Substitutions in a minibinder against an SMI1/KNR4 family protein

The target is an SMI1/KNR4 family protein from Streptosporangiaceae: MLLPISEVGWTRDVDPHLARTWGPPPGSPVPELPDDYVFDYDAPQDQDRFGVGDLLPHTLYVSEKVEGSVYLLNPYIVTSGGEWEAWHFDSSYALGATRFRSFWHLMEDAFRRDPY

The starting minibinder, which is the first template: MSRDAEFLEVKLEAARIALKELGQDDPETIEALFKREYEELSSRPELTDSEKEEIAEVFEEALRKR

All structures here are computed, and every change in binding is a prediction rather than a measurement.

What does L22M do in the binder's first helix? It is predicted to be neutral. Leucine rests against target Y76, and methionine keeps that contact while also reaching P75. Binder F7 meanwhile loses target F103. Only an improvement replaces the template, so L22 stays.

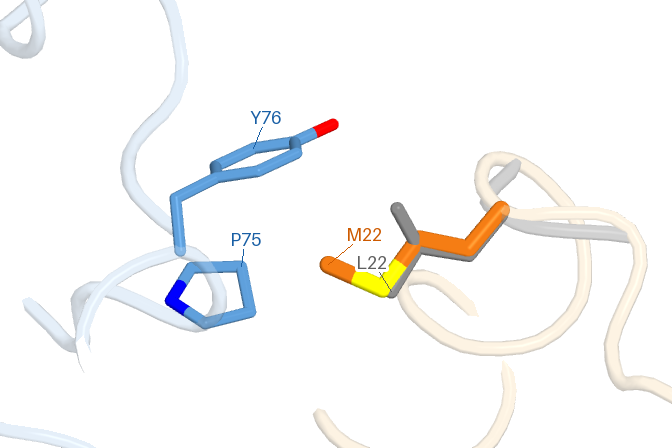
L22M beside target P75 and Y76, with the old side chain in gray, the new one in orange and target residues in blue. Dashes in these pictures mark polar contacts in a single prediction; the text follows the consensus of the predictions, so the two can differ.

How does V10T, in the same helix, fare? Expected affinity stays about the same. Threonine retains valine's contacts with target L2 and V62 and adds F103, while binder L8 loses target W104. Its branched shape resembles valine's, which may explain why a hydroxyl is tolerated among these nonpolar neighbors.

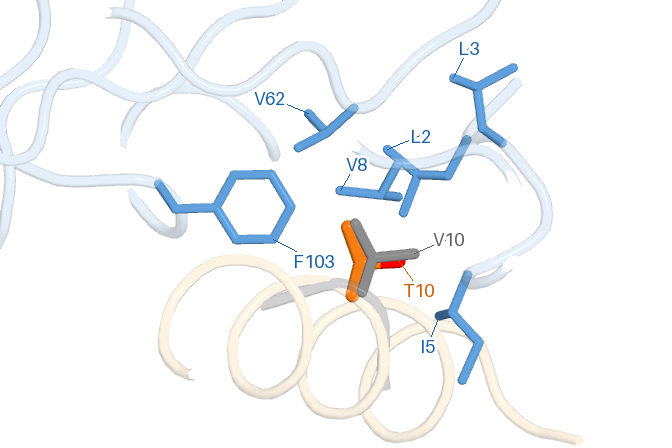
V10T among target L2, L3, I5, V8, V62 and F103.

What follows when A18L enlarges a first-helix side chain? The step is predicted to be neutral. Leucine meets the same target residues as alanine: W10, P75 and W84. Elsewhere, binder K11 and A14 gain target W84 and binder V10 gains target F103, but binder L8 and L22 lose their partners, so the changes may cancel.

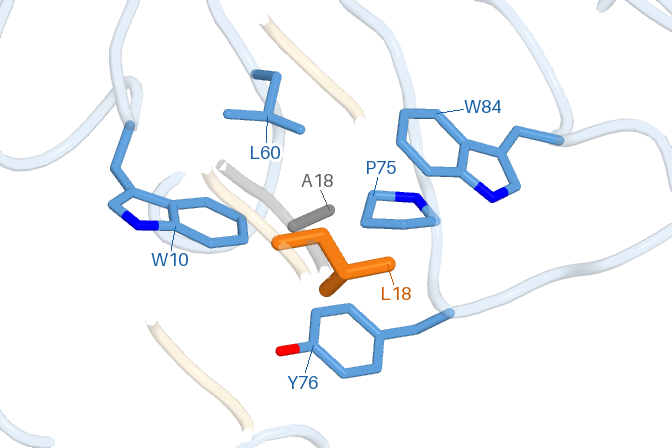
A18L with target W10, L60, P75, Y76 and W84.

What is the effect of A15P, within the first helix? It is expected to reduce affinity sharply. Alanine lies against target W84, whereas the proline variant cannot be placed reliably on the target. Proline lacks the backbone hydrogen needed for helical hydrogen bonding, so it probably distorts the helix that carries most of the interface.

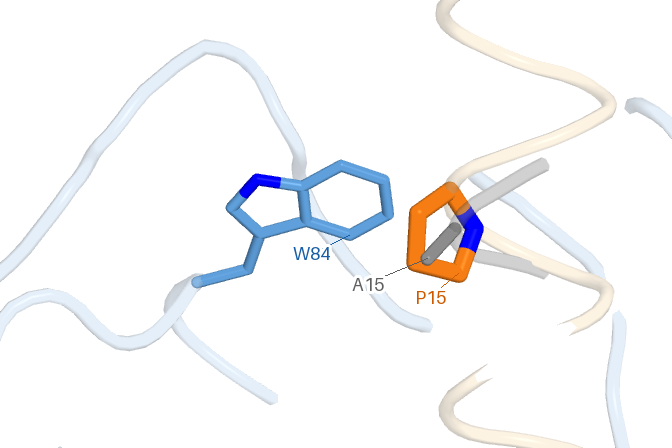
A15P next to target W84.

And A15Y, at the same position? This substitution is predicted to be neutral. Tyrosine contacts target W84 as alanine does, so there appears to be room for a ring but little reward for it. Among other shifts, binder R44 takes over from binder L8 and L41 in packing against target W104.

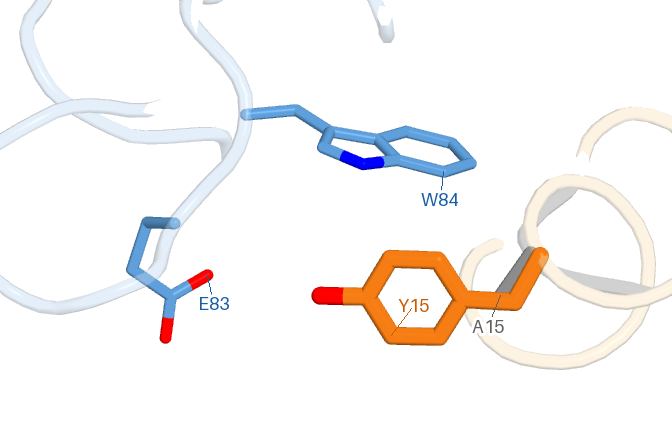
A15Y with target E83 and W84.

What happens when E13V removes a charge from the first helix? Predicted binding hardly moves. Both glutamate and valine lie against target I5 and V8, suggesting that this contact relies on side-chain carbons and has no need of the charge.

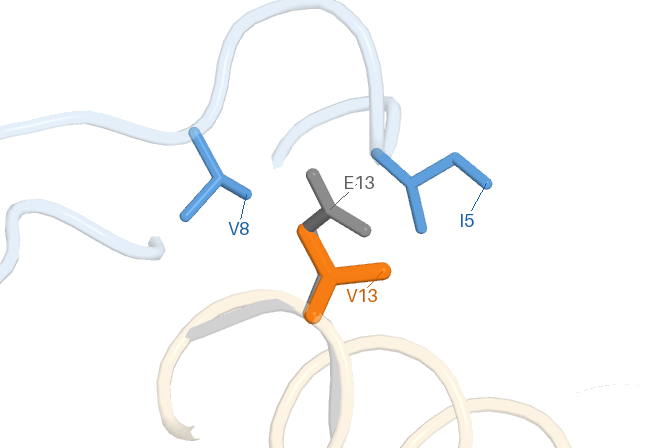
E13V beside target I5 and V8.

How does the design respond to E37L, in the second helix? The step is predicted to be strongly deleterious. Glutamate sits near the like charge of target E83, but it also forms a hydrogen bond with target W104. With leucine, no dependable bound arrangement emerges. Leucine cannot accept that bond, whose loss plausibly outweighs any relief from repulsion.

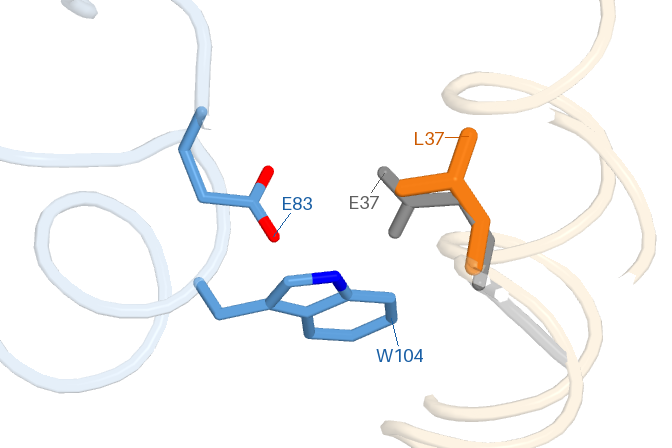
E37L laid onto the template's pose, with target E83 and W104.

What comes of E21D, which shortens an acidic side chain in the first helix? The predicted effect is neutral. Glutamate leans on target W10 and forms a salt bridge with target R12. Aspartate gives up the bridge but stays against W10 and hydrogen bonds to it, which may compensate.

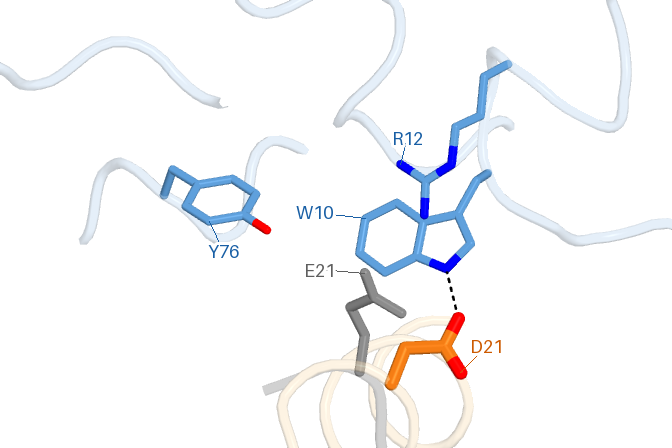
E21D with target W10, R12 and Y76.

Where does L8A, in the first helix, leave the design? It is expected to reduce affinity. Alanine still touches target W104, as leucine does, and binder R44 even gains a salt bridge to target E108. The contacts alone do not explain the loss, though a methyl group probably covers less of the broad tryptophan ring.

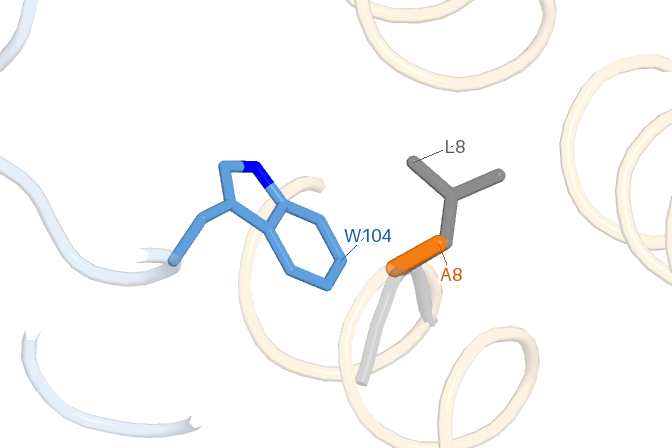
L8A next to target W104.

What about R3I, near the start of the first helix? It is predicted to be deleterious. Isoleucine keeps arginine's contact with target F111 and adds M107, and binder R44 reaches target W104. However, binder F7, L8 and A18 lose target L2, W104 and W10, respectively. The local gain may come at the cost of how the whole helix sits.

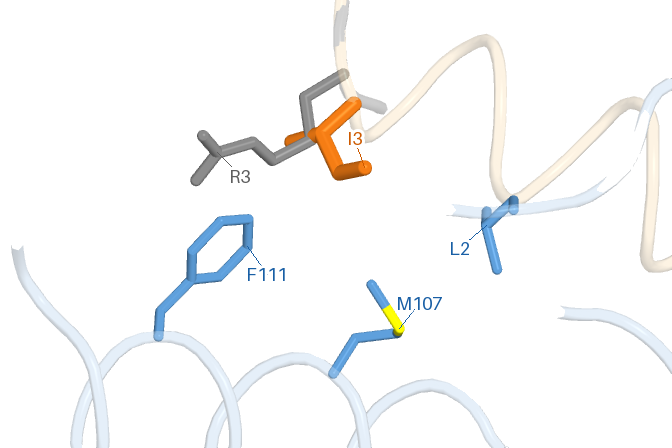
R3I with target L2, M107 and F111.

What does K11L do in the middle of the first helix? It is expected to enhance affinity, and the variant becomes the template. Lysine contacts target F103, while leucine lies against both F103 and W104. A nonpolar side chain likely suits this aromatic patch because it can be buried without the cost of stripping water from a charge.

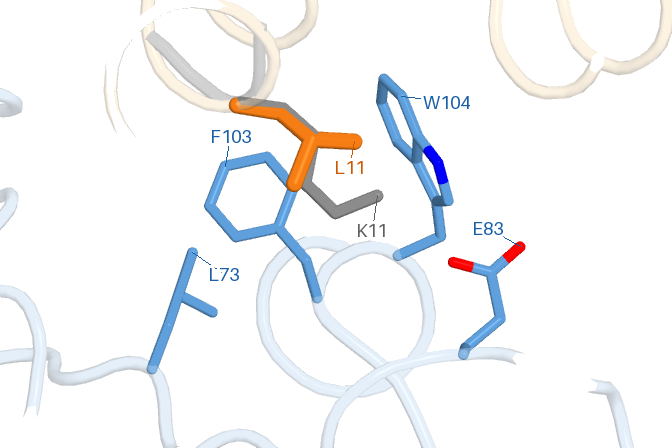
K11L among target L73, E83, F103 and W104.

With L11 in place, how does D4Y in the first helix fare? The step is predicted to be beneficial, so the template now carries both K11L and D4Y. Aspartate only grazes target W104, whereas tyrosine settles against target M107 and F111, a nonpolar surface that probably suits a ring better than a carboxylate. Other shifts may contribute: binder R3 gains a hydrogen bond to the backbone of target D114, and binder V10 gains target V8 and F103, although binder F7 loses target W104.

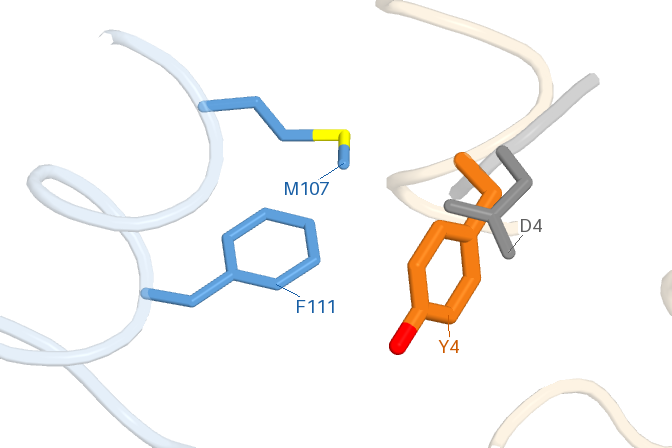
D4Y beside target M107 and F111.

What follows from I17N, farther along that helix? A large reduction in affinity is expected. Isoleucine nestles among target V8, W10 and L60, but asparagine holds no lasting contact. Binder V10 and L11 also lose target F103 and L73, respectively. A polar amide seems a poor match for this hydrophobic cluster.

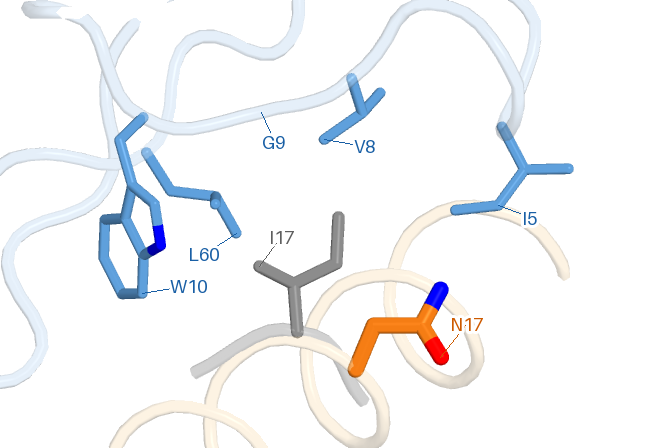
I17N among target I5, V8, G9, W10 and L60.

How does E37D, which keeps the charge in the second helix, turn out? It is predicted to be strongly deleterious. Aspartate loses the hydrogen bond to target W104 and finds no stable partner, while binder Y4 shifts from target M107 and F111 to W104. Taken with E37L, this suggests that the position needs a hydrogen bond acceptor with glutamate's reach.

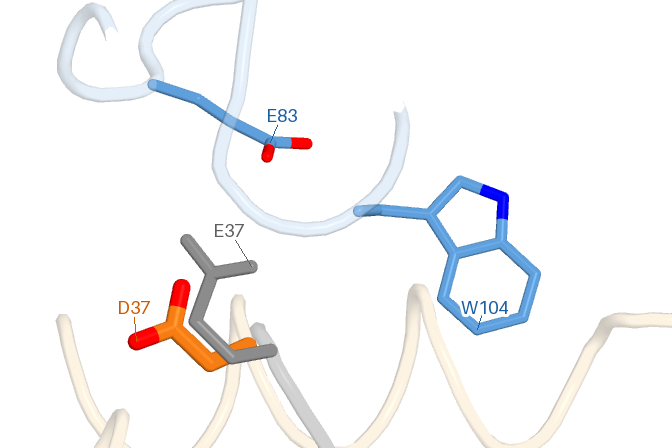
E37D with target E83 and W104.

What happens when A15S adds a hydroxyl to the first helix? Expected affinity is essentially unchanged, and the template keeps alanine. Serine preserves the contact with target W84, which binder L33 now touches too. Since alanine, tyrosine and serine fare alike, proline's effect here probably arises from the backbone.

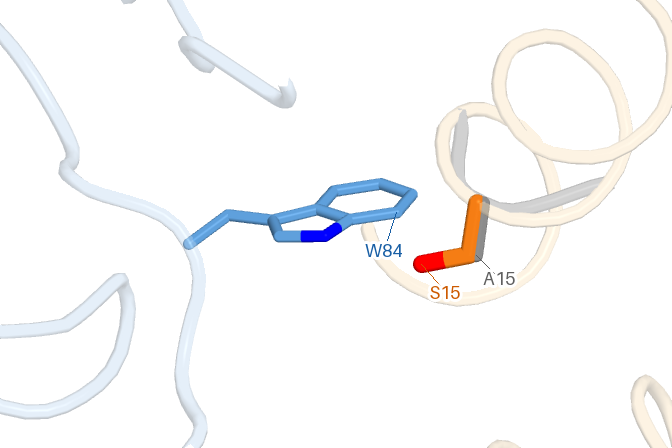
A15S next to target W84.

What does E13V do now that the template has Y4 and L11? Again it is predicted to be neutral. Valine keeps glutamate's contacts with target I5 and V8. Binder V10 loses target V8 and F103, apparently at little cost.

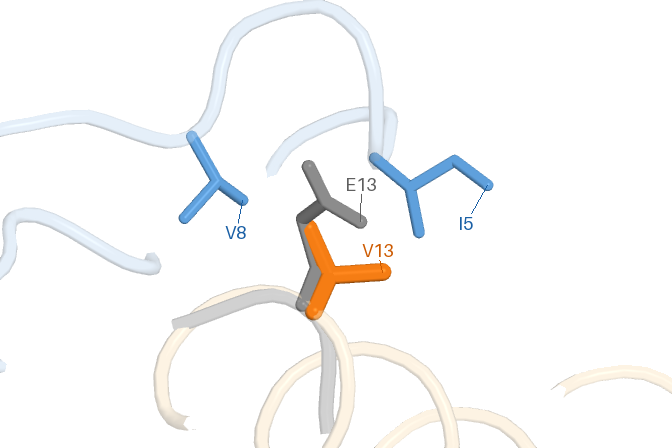
E13V with target I5 and V8.

What is the effect of K65M, in the third helix? Little change in affinity is expected. Lysine only brushes target I5 and methionine makes no persistent contact, so the position probably lies too far toward the edge of the interface for this substitution to matter.

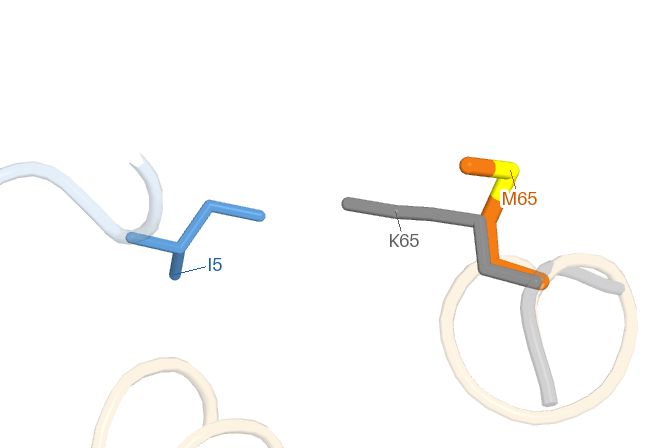
K65M with target I5.

How does L19K, in the first helix, fare? It is expected to reduce affinity greatly. Leucine makes only glancing contact with target W84 and lysine has no consistent partner, so the direct contacts do not explain the size of the effect. Farther away, binder Y4 loses target M107 and binder F7 loses target L2 and F111, as both move onto target W104. Leucine may support the binder's own fold and thereby position the helix.

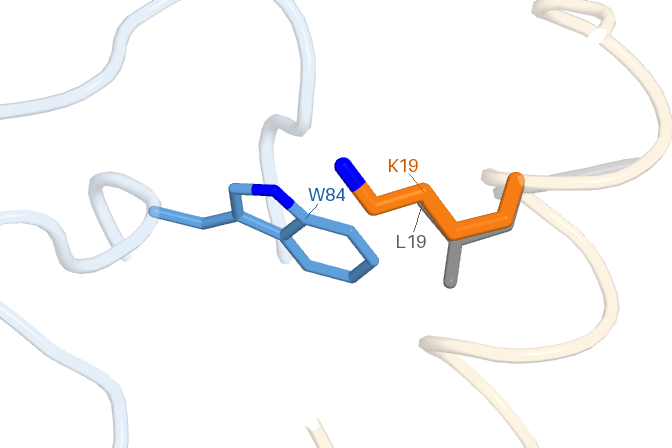
L19K with target W84.

The best design overall carries K11L and D4Y, which together are expected to enhance affinity greatly over the start. Its interface is modelled with confidence, and its sequence is: MSRYAEFLEVLLEAARIALKELGQDDPETIEALFKREYEELSSRPELTDSEKEEIAEVFEEALRKR

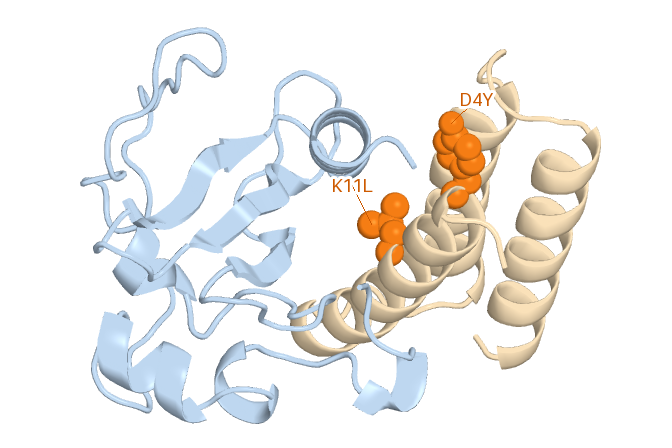
The final complex, with the target in pale blue, the binder in pale orange and the side chains changed by D4Y and K11L as orange spheres.

Against this target, the predictions favor an unbroken first helix with a largely hydrophobic face. They prefer an aromatic ring at binder position 4 against target M107 and F111, and leucine at position 11 against target F103 and W104. Binder L8 appears to need its bulk against target W104, and binder I17 its nonpolar character among target V8, W10 and L60. Binder F7 is also central to the modelled interface, though no step tests it. Among the binder's polar residues, the predictions favor keeping E37 for its hydrogen bond to target W104, and R3, which meets target F111 and the backbone of D114.

Binder positions 10, 13, 18, 21, 22 and 65 accept the substitutions tried without predicted gain, as position 15 does for serine and tyrosine. The changes to avoid are proline at 15, a polar replacement for I17, a charge in place of L19, trimming L8, isoleucine at 3, and a shorter or nonpolar side chain in place of E37.